# Designing a minibinder for a bacterial TfoX N-terminal domain protein

The target is a bacterial TfoX N-terminal domain-containing protein, and the sequence used here may be just one domain of it. The binding site consists mostly of loops, with a few strand and helix residues, and is rich in polar and basic side chains.

Target sequence: MPNIEAVWARIQEHESEEFHQIRGKAFHYGMFGGSIALSTTNQQIAKSDFEKALERVPLRNTVPVQDLRGPSYIYAILMDKRIRQNDW

The starting design is a helical minibinder of 83 residues: NLITEKELEKEAKKLEKELKKAKDTSGIKEVFRNFFKENNISKEIFDLFMELQGPKIETVKDALEIAENDLYDFILEYQKKLQ

Co-folded model of the target and the binder:
Amino acid sequence: MPNIEAVWARIQEHESEEFHQIRGKAFHYGMFGGSIALSTTNQQIAKSDFEKALERVPLRNTVPVQDLRGPSYIYAILMDKRIRQNDW
Amino acid sequence: NLITEKELEKEAKKLEKELKKAKDTSGIKEVFRNFFKENNISKEIFDLFMELQGPKIETVKDALEIAENDLYDFILEYQKKLQ
Repeated sequence: MPNIEAVWARIQEHESEEFHQIRGKAFHYGMFGGSIALSTTNQQIAKSDFEKALERVPLRNTVPVQDLRGPSYIYAILMDKRIRQNDW
Repeated sequence: NLITEKELEKEAKKLEKELKKAKDTSGIKEVFRNFFKENNISKEIFDLFMELQGPKIETVKDALEIAENDLYDFILEYQKKLQ
């Protein structure tokens, strides 16, 4: 199981690429300090939120992370093959 | 009886229309409560939804994003008592 630093590096590597929410809506993100900024909302998601969510992977849907900011985006990113890389 | 994803899509369109009419966070919460009630979802499950999402709701835009992105998974999962 890779740690948050390894996973964050993967997230950084795929900045500006197209991702899809669970219901299919397309988005992309950019790195913004210790967070990501999202193309479809003014919300930002911190590295610490990804760290918390990483403890809960694999995610069946958005519900296991609905206590966090941006759960639909966290799901879409962590469960994408470019990010999970078969590690969860 | 459990709501299907297709039926939920229709009901969520009505929810979105009602959310756009809300004037403040109390009104937003009331719109969500009526939606859960009309779809036979218990008050206990509604309270959990608002515990998870309520702190994130400051505007109608926030509520619309939650309805679009999070609500479907929540309802489809929790309407089954054996979650």

Every structure and outcome below reflects how a prediction sees the interface, and none comes from an experiment.

At the start, most of the binder's contacts come from helix 4, with others from helices 3 and 1. Each trial makes a substitution in the parent, meaning the best design so far, and a substitution is carried forward only if the variant ranks better.

## Helix 4 and the target's polar surface

What does Glu77Leu do near the end of helix 4, where the binder's glutamate forms a salt bridge with target Arg60, hydrogen-bonds to Asn61 and rests against Val63? Computed binding goes down sharply, and the variant has no reliably predicted position on the target. Leucine could in principle suit a valine neighbour, but it offers neither a charge nor a hydrogen-bonding group, which suggests that the polar end of the glutamate matters.

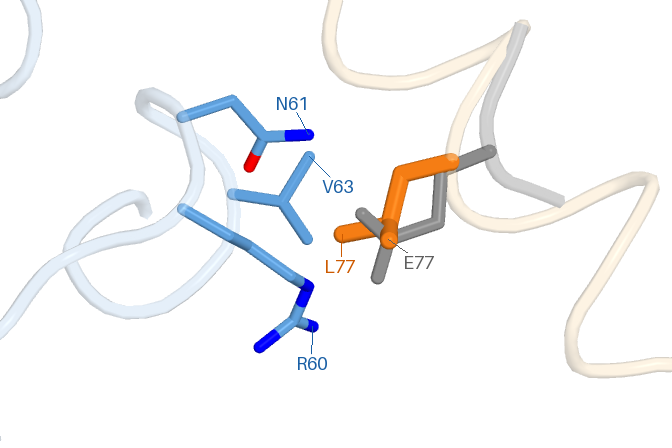
The Glu77Leu variant is laid onto the parent's pose, with the old side chain in gray, the new one in orange and target Arg60, Asn61 and Val63 in blue. Dashes in these pictures mark polar contacts in a single prediction; the discussion ignores those that don't recur across predictions.

Binder Glu68, on the same helix, pairs with the positive charge of target Lys25, so how does Glu68Arg fare? It ranks worse than the parent. The arginine only grazes target Arg23, and the salt bridge to Lys25 is gone, although binder Glu9 gains one with Arg23. A positive side chain is probably a poor neighbour for these basic target residues.

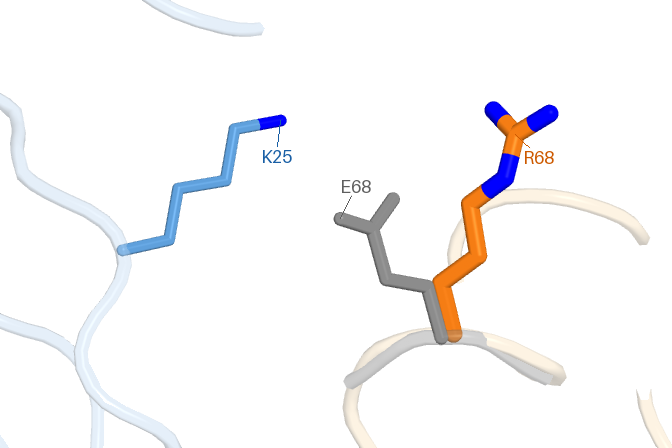
Glu68Arg is shown with target Lys25.

What follows from Asn69Lys, given that the binder's asparagine hydrogen-bonds to target Gln21 and lies against Ser72? The predicted effect is strongly negative. No dependable bound arrangement emerges, so the lysine's contacts cannot be read. Its charged tip can donate hydrogen bonds but cannot accept them, and may be a poor replacement for a neutral amide on this surface.

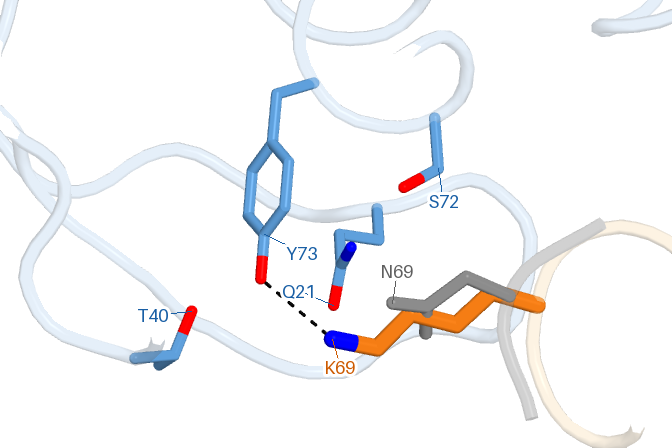
Asn69Lys is shown with target Gln21, Thr40, Ser72 and Tyr73.

Binder Tyr72 leans against target Arg23 a turn further along the helix; what happens with Tyr72Asp? The variant ranks far worse. Yet the aspartate still lies against Arg23 and even forms a salt bridge with it, so the contacts alone do not explain the result. One possibility is that a broad aromatic ring covers the arginine in a way that a small carboxylate cannot. A new salt bridge does not guarantee a better design.

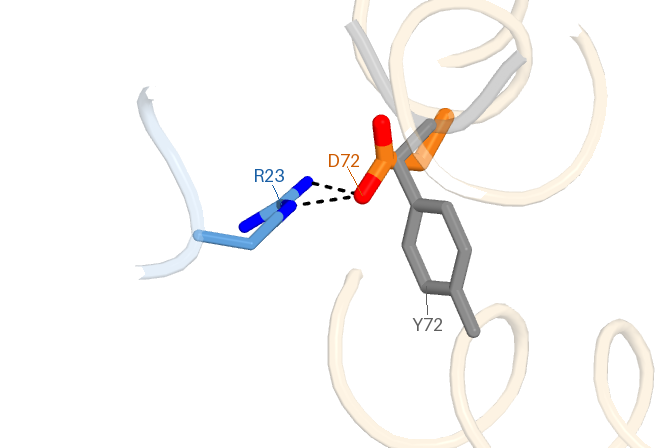
Tyr72Asp is shown beside target Arg23.

How does the interface respond to Asp73Asn, where the binder's aspartate sits against target Asn61 and Thr62 and hydrogen-bonds to the side chain and backbone of Thr62? The modelled interface deteriorates severely, and the binder can no longer be placed with any certainty. Asparagine has nearly the same shape as aspartate, so the likely cause is chemical. It removes the negative charge and turns a hydrogen-bond acceptor into a donor.

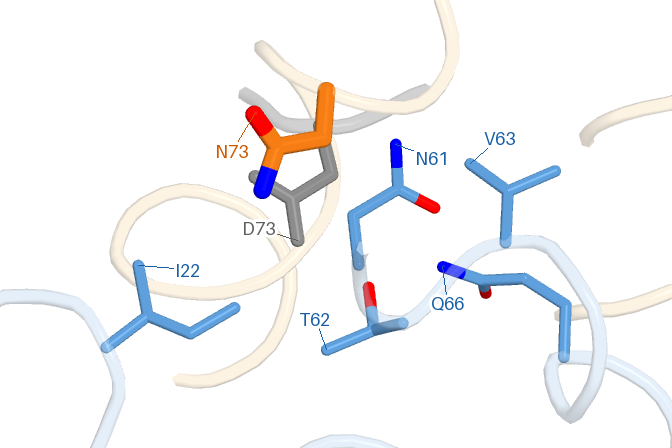
Asp73Asn is shown among target Ile22, Asn61, Thr62, Val63 and Gln66.

## Along the target's Arg60 to Gln66 stretch

On helix 3, binder Gln53 hydrogen-bonds to target Gln66, so what comes of Gln53Ala? The substitution is predicted to be highly deleterious. Alanine makes no lasting contact with the target, presumably because its methyl group can neither reach Gln66 nor hydrogen-bond to it.

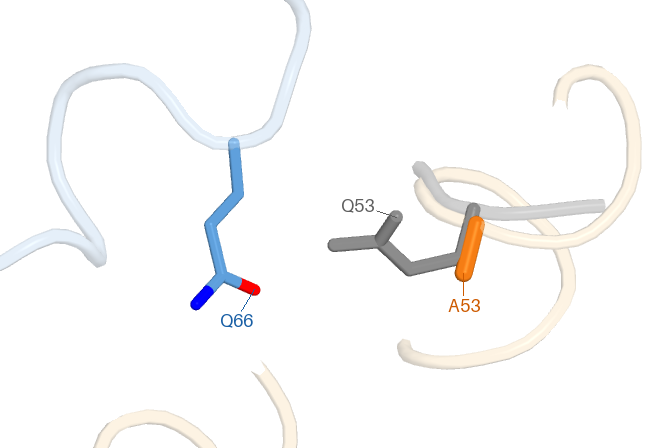
Gln53Ala is shown with target Gln66.

What about Glu77Gln, which puts an amide in place of the binder carboxylate on the side chain that meets target Arg60, Asn61 and Val63? Computed binding falls steeply. Glutamine still rests on Val63, but the salt bridge to Arg60 and the hydrogen bond to Asn61 disappear. Elsewhere, binder Asp70 gains a hydrogen bond to target Thr62, while binder Glu65 loses those to target Thr41 and Gln43. Since the side chain's size hardly changes, the missing charge is the likeliest cause, as it may also be with leucine.

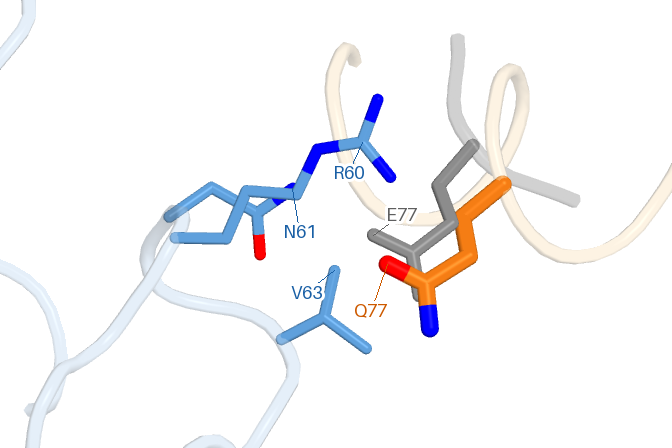
Glu77Gln is shown with target Arg60, Asn61 and Val63.

Binder Phe74, on helix 4, just brushes target Val63 and Gln66; how does the larger ring of Phe74Trp do there? It ranks much worse, and the prediction does not settle on a bound position. Tryptophan may be too bulky for the space, either at the interface or against the binder's own helices, though there are no trustworthy contacts to confirm this.

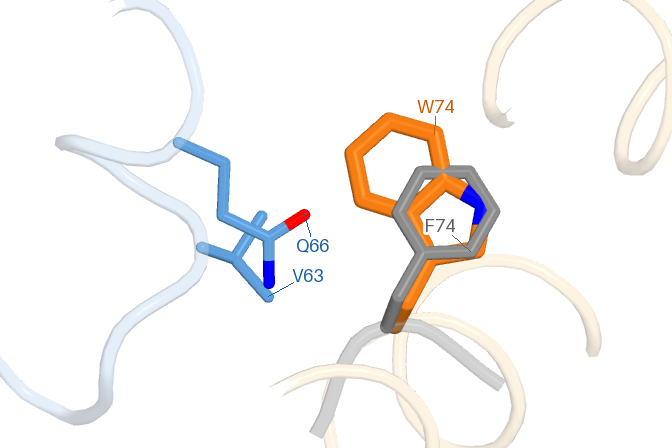
Phe74Trp is shown with target Val63 and Gln66.

What is the effect of Glu77Ser, which places a small hydroxyl side chain where the binder's glutamate reaches target Arg60, Asn61 and Val63? The predicted effect is large and negative, and no convincing complex results. Serine is polar, but it is short and, like leucine and glutamine, uncharged. This again points to a need for an acid at this position.

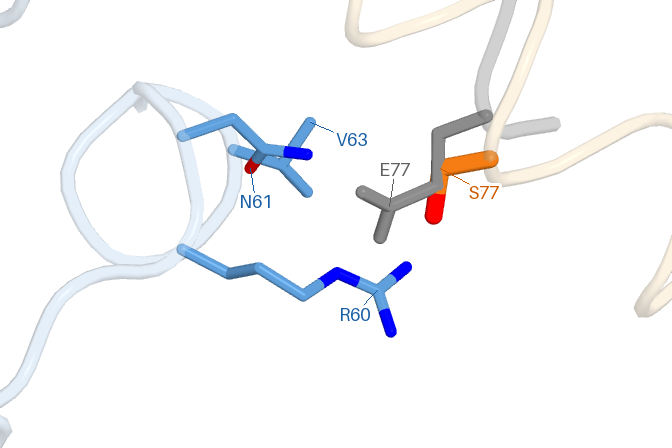
Glu77Ser is shown with target Arg60, Asn61 and Val63.

And Phe74Val, which trades the binder ring that skims target Val63 and Gln66 for a smaller, branched side chain? The modelled interface deteriorates greatly. Valine keeps a faint contact with both residues, but binder Asp70 no longer lies against Gln66. With both a larger and a smaller replacement faring badly, phenylalanine may be the size that holds this part of helix 4 in place. Valine's low preference for helices could add to the cost.

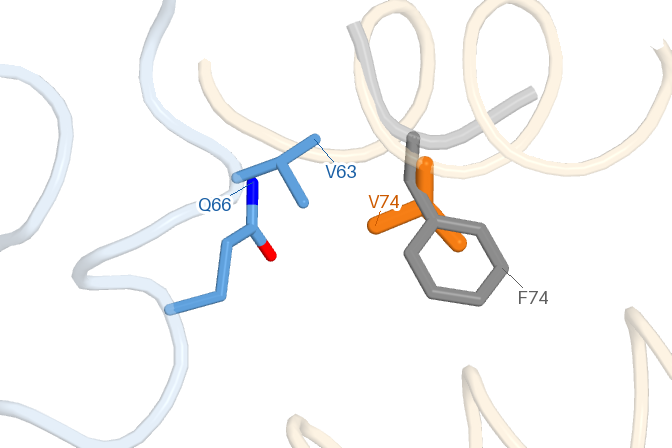
Phe74Val is shown with target Val63 and Gln66.

## Helix 4 opposite target Gln21 and Ser72

What does Asn69Gln do, adding a methylene to the binder side chain that hydrogen-bonds to target Gln21 and touches Ser72? Computed binding goes up, and this variant becomes the parent. Glutamine lies against target Gln21, Arg23 and Ser72 and hydrogen-bonds to the backbone of Arg23. The extra reach probably brings the amide to that backbone, while the lysine result suggests that length without the amide is not enough.

Other contacts shift too, and may contribute. Binder Glu9 gains a salt bridge with target Arg23, and binder Lys61 a hydrogen bond to the backbone of target Thr40. Binder Glu65 now hydrogen-bonds to target Tyr73 instead of Thr41 and Gln43, and binder Glu68 loses its salt bridge with target Lys25.

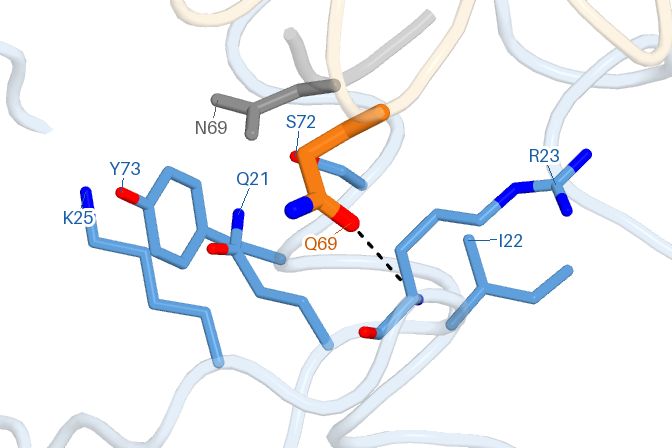
Asn69Gln is shown among target Gln21, Ile22, Arg23, Lys25, Ser72 and Tyr73.

## Helices 3 and 4 against the target's Asn61 to Arg69 stretch

With Asn69Gln now in the parent, how does Lys56Ile fare on helix 3, where the binder's lysine hydrogen-bonds to the backbone of target Gln66 and Leu68? It is predicted to be deleterious. Isoleucine makes only glancing contact with target Gln43 and Arg69, and binder Asp70 stops resting against Gln66. Lysine's long, amine-tipped chain seems suited to reaching the loop's carbonyl oxygens, to which a hydrocarbon has nothing to donate.

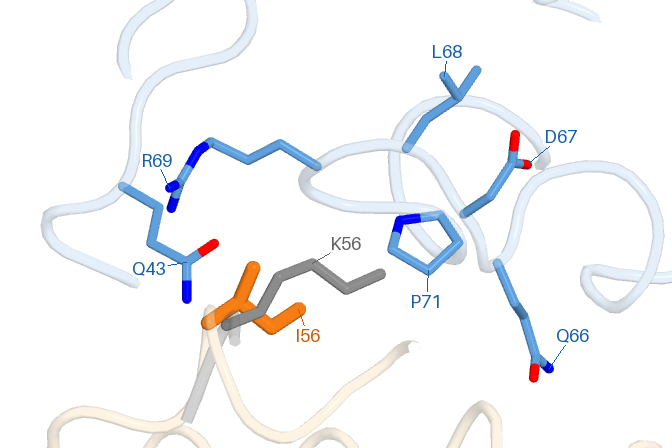
Lys56Ile is shown with target Gln43, Gln66, Asp67, Leu68, Arg69 and Pro71.

Binder Leu52, a turn away, lies against target Gln66 and Asp67 in this parent, so what does Leu52Asn bring? The substitution is predicted to be about neutral, and the parent keeps its leucine. Asparagine touches the same target residues. The two side chains branch at the same carbon, which suggests that shape matters more here than hydrophobicity.

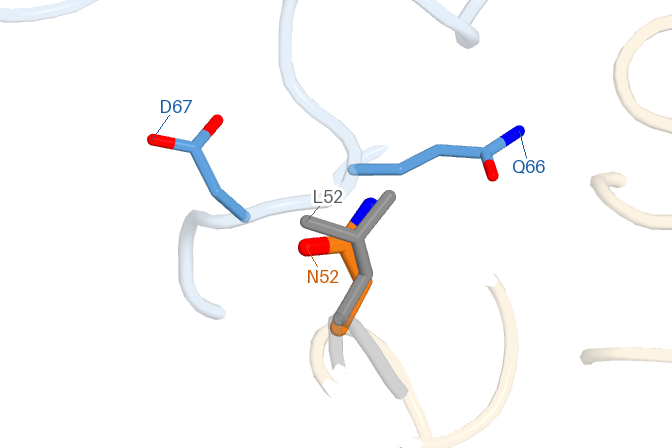
Leu52Asn is shown with target Gln66 and Asp67.

Back on helix 4, what happens when Glu77Tyr puts an aromatic ring in place of the binder glutamate that still engages target Arg60, Asn61 and Val63? The variant ranks far worse than its parent. Of those contacts, tyrosine retains only the one with Val63, and binder Asp70 also loses its hydrogen bond to target Thr62 and its packing against Gln66.

There are gains elsewhere: binder Glu65 hydrogen-bonds to target Gln21, binder Glu68 pairs with target Lys25, and binder Asp73 hydrogen-bonds to the backbone of target Thr62. They apparently cannot make up for the carboxylate, which leucine, glutamine, serine and tyrosine all lack.

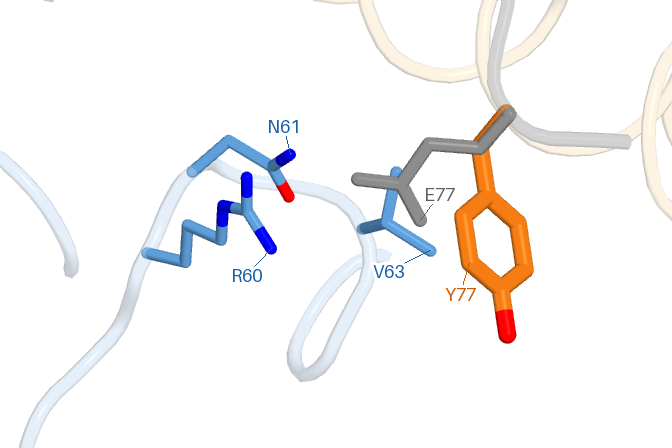
Glu77Tyr is shown with target Arg60, Asn61 and Val63.

How does Leu52Ser compare, shortening the binder side chain that rests on target Gln66 and Asp67? Computed binding goes down. Serine scarcely reaches Gln66 and no longer meets Asp67, although binder Glu65 gains a hydrogen bond to target Gln21. Since polar asparagine is tolerated, the likely problem is that serine is too small to cover this part of the loop.

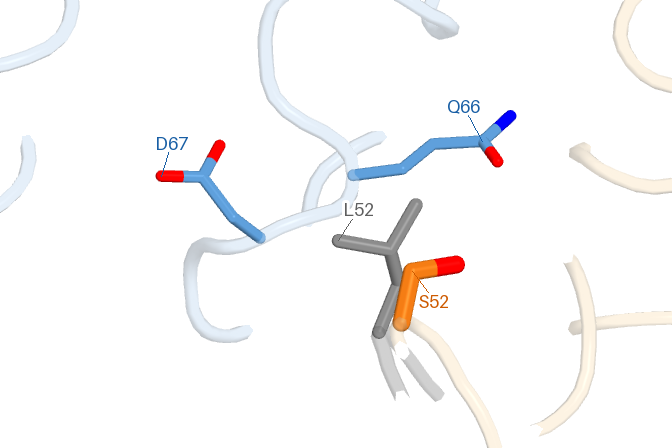
Leu52Ser is shown with target Gln66 and Asp67.

## Helix 1 at the edge of the interface

Binder Ala12 has no persistent contact with the target, so what does Ala12Leu do? The predicted effect is positive, and the substitution is carried forward. Leucine makes no lasting target contact either. Elsewhere, binder Glu65 gains a hydrogen bond to target Gln21, and binder Glu5 loses its salt bridge with target Arg23. That same hydrogen bond appears in variants that rank worse, so the contacts do not clearly explain the gain. Leucine may fill space between the binder's helices and subtly adjust how they meet the target.

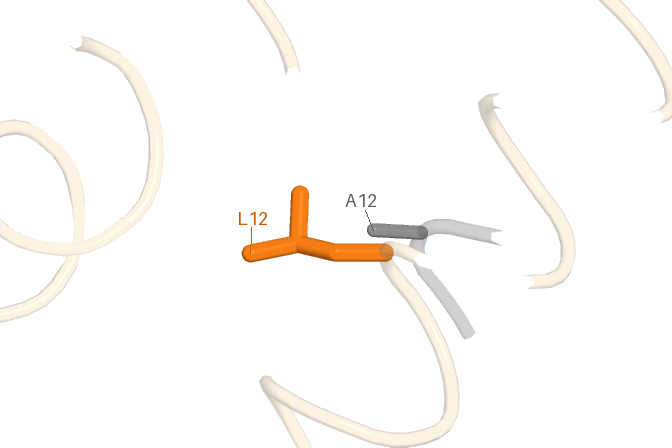
Ala12Leu is shown with no target residue close enough to be drawn.

## The interface as a whole

The best design overall is Ala12Leu + Asn69Gln, which ranks better than the start and has a well-defined predicted interface.

Final sequence: NLITEKELEKELKKLEKELKKAKDTSGIKEVFRNFFKENNISKEIFDLFMELQGPKIETVKDALEIAEQDLYDFILEYQKKLQ

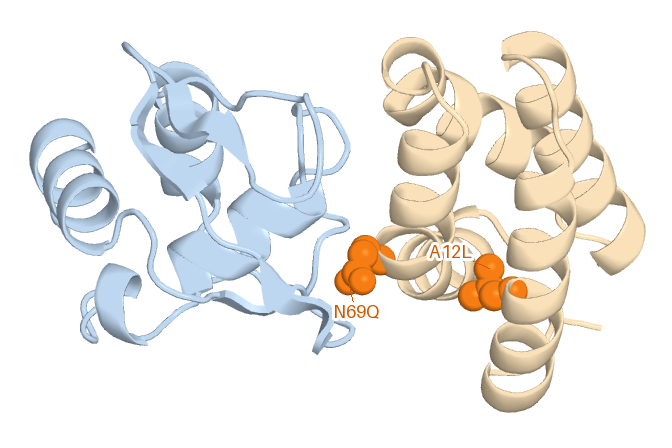
The whole final complex is shown with the target in pale blue, the binder in pale orange and the side chains of Ala12Leu + Asn69Gln as orange spheres.

The predictions favor a binder that presents an acidic, hydrogen-bonding helix 4 to this target. Binder position 69 does best with glutamine, whose neutral amide reaches the backbone of target Arg23. Positions 73 and 77 favor aspartate and glutamate beside target Asn61, and even their matching amides are very costly. Charge is the likely reason, although the final model lacks the earlier salt bridge between binder Glu77 and target Arg60. Binder position 68 prefers glutamate to arginine opposite target Lys25. Binder Lys61, Asp62, Glu65 and Asp70 also supply hydrogen bonds in the final model, but no trial tests them.

Around these polar contacts, the predictions favor keeping the binder's aromatic Tyr72 and Phe74. On helix 3, they favor Gln53, a long hydrogen-bond donor such as lysine at 56, and a side chain about the size of leucine or asparagine at 52. Tyr72 and Gln53 are tested only in the starting design and are not among the final model's contacts. Away from the target, leucine is preferred to alanine at binder position 12.

The changes to avoid in the binder, as far as these predictions go, are neutralizing 73 or 77, placing a positive charge at 68 or 69, trading the ring at 72 for a small acid, resizing 74, making 56 hydrophobic, and cutting 52 or 53 down to a small side chain.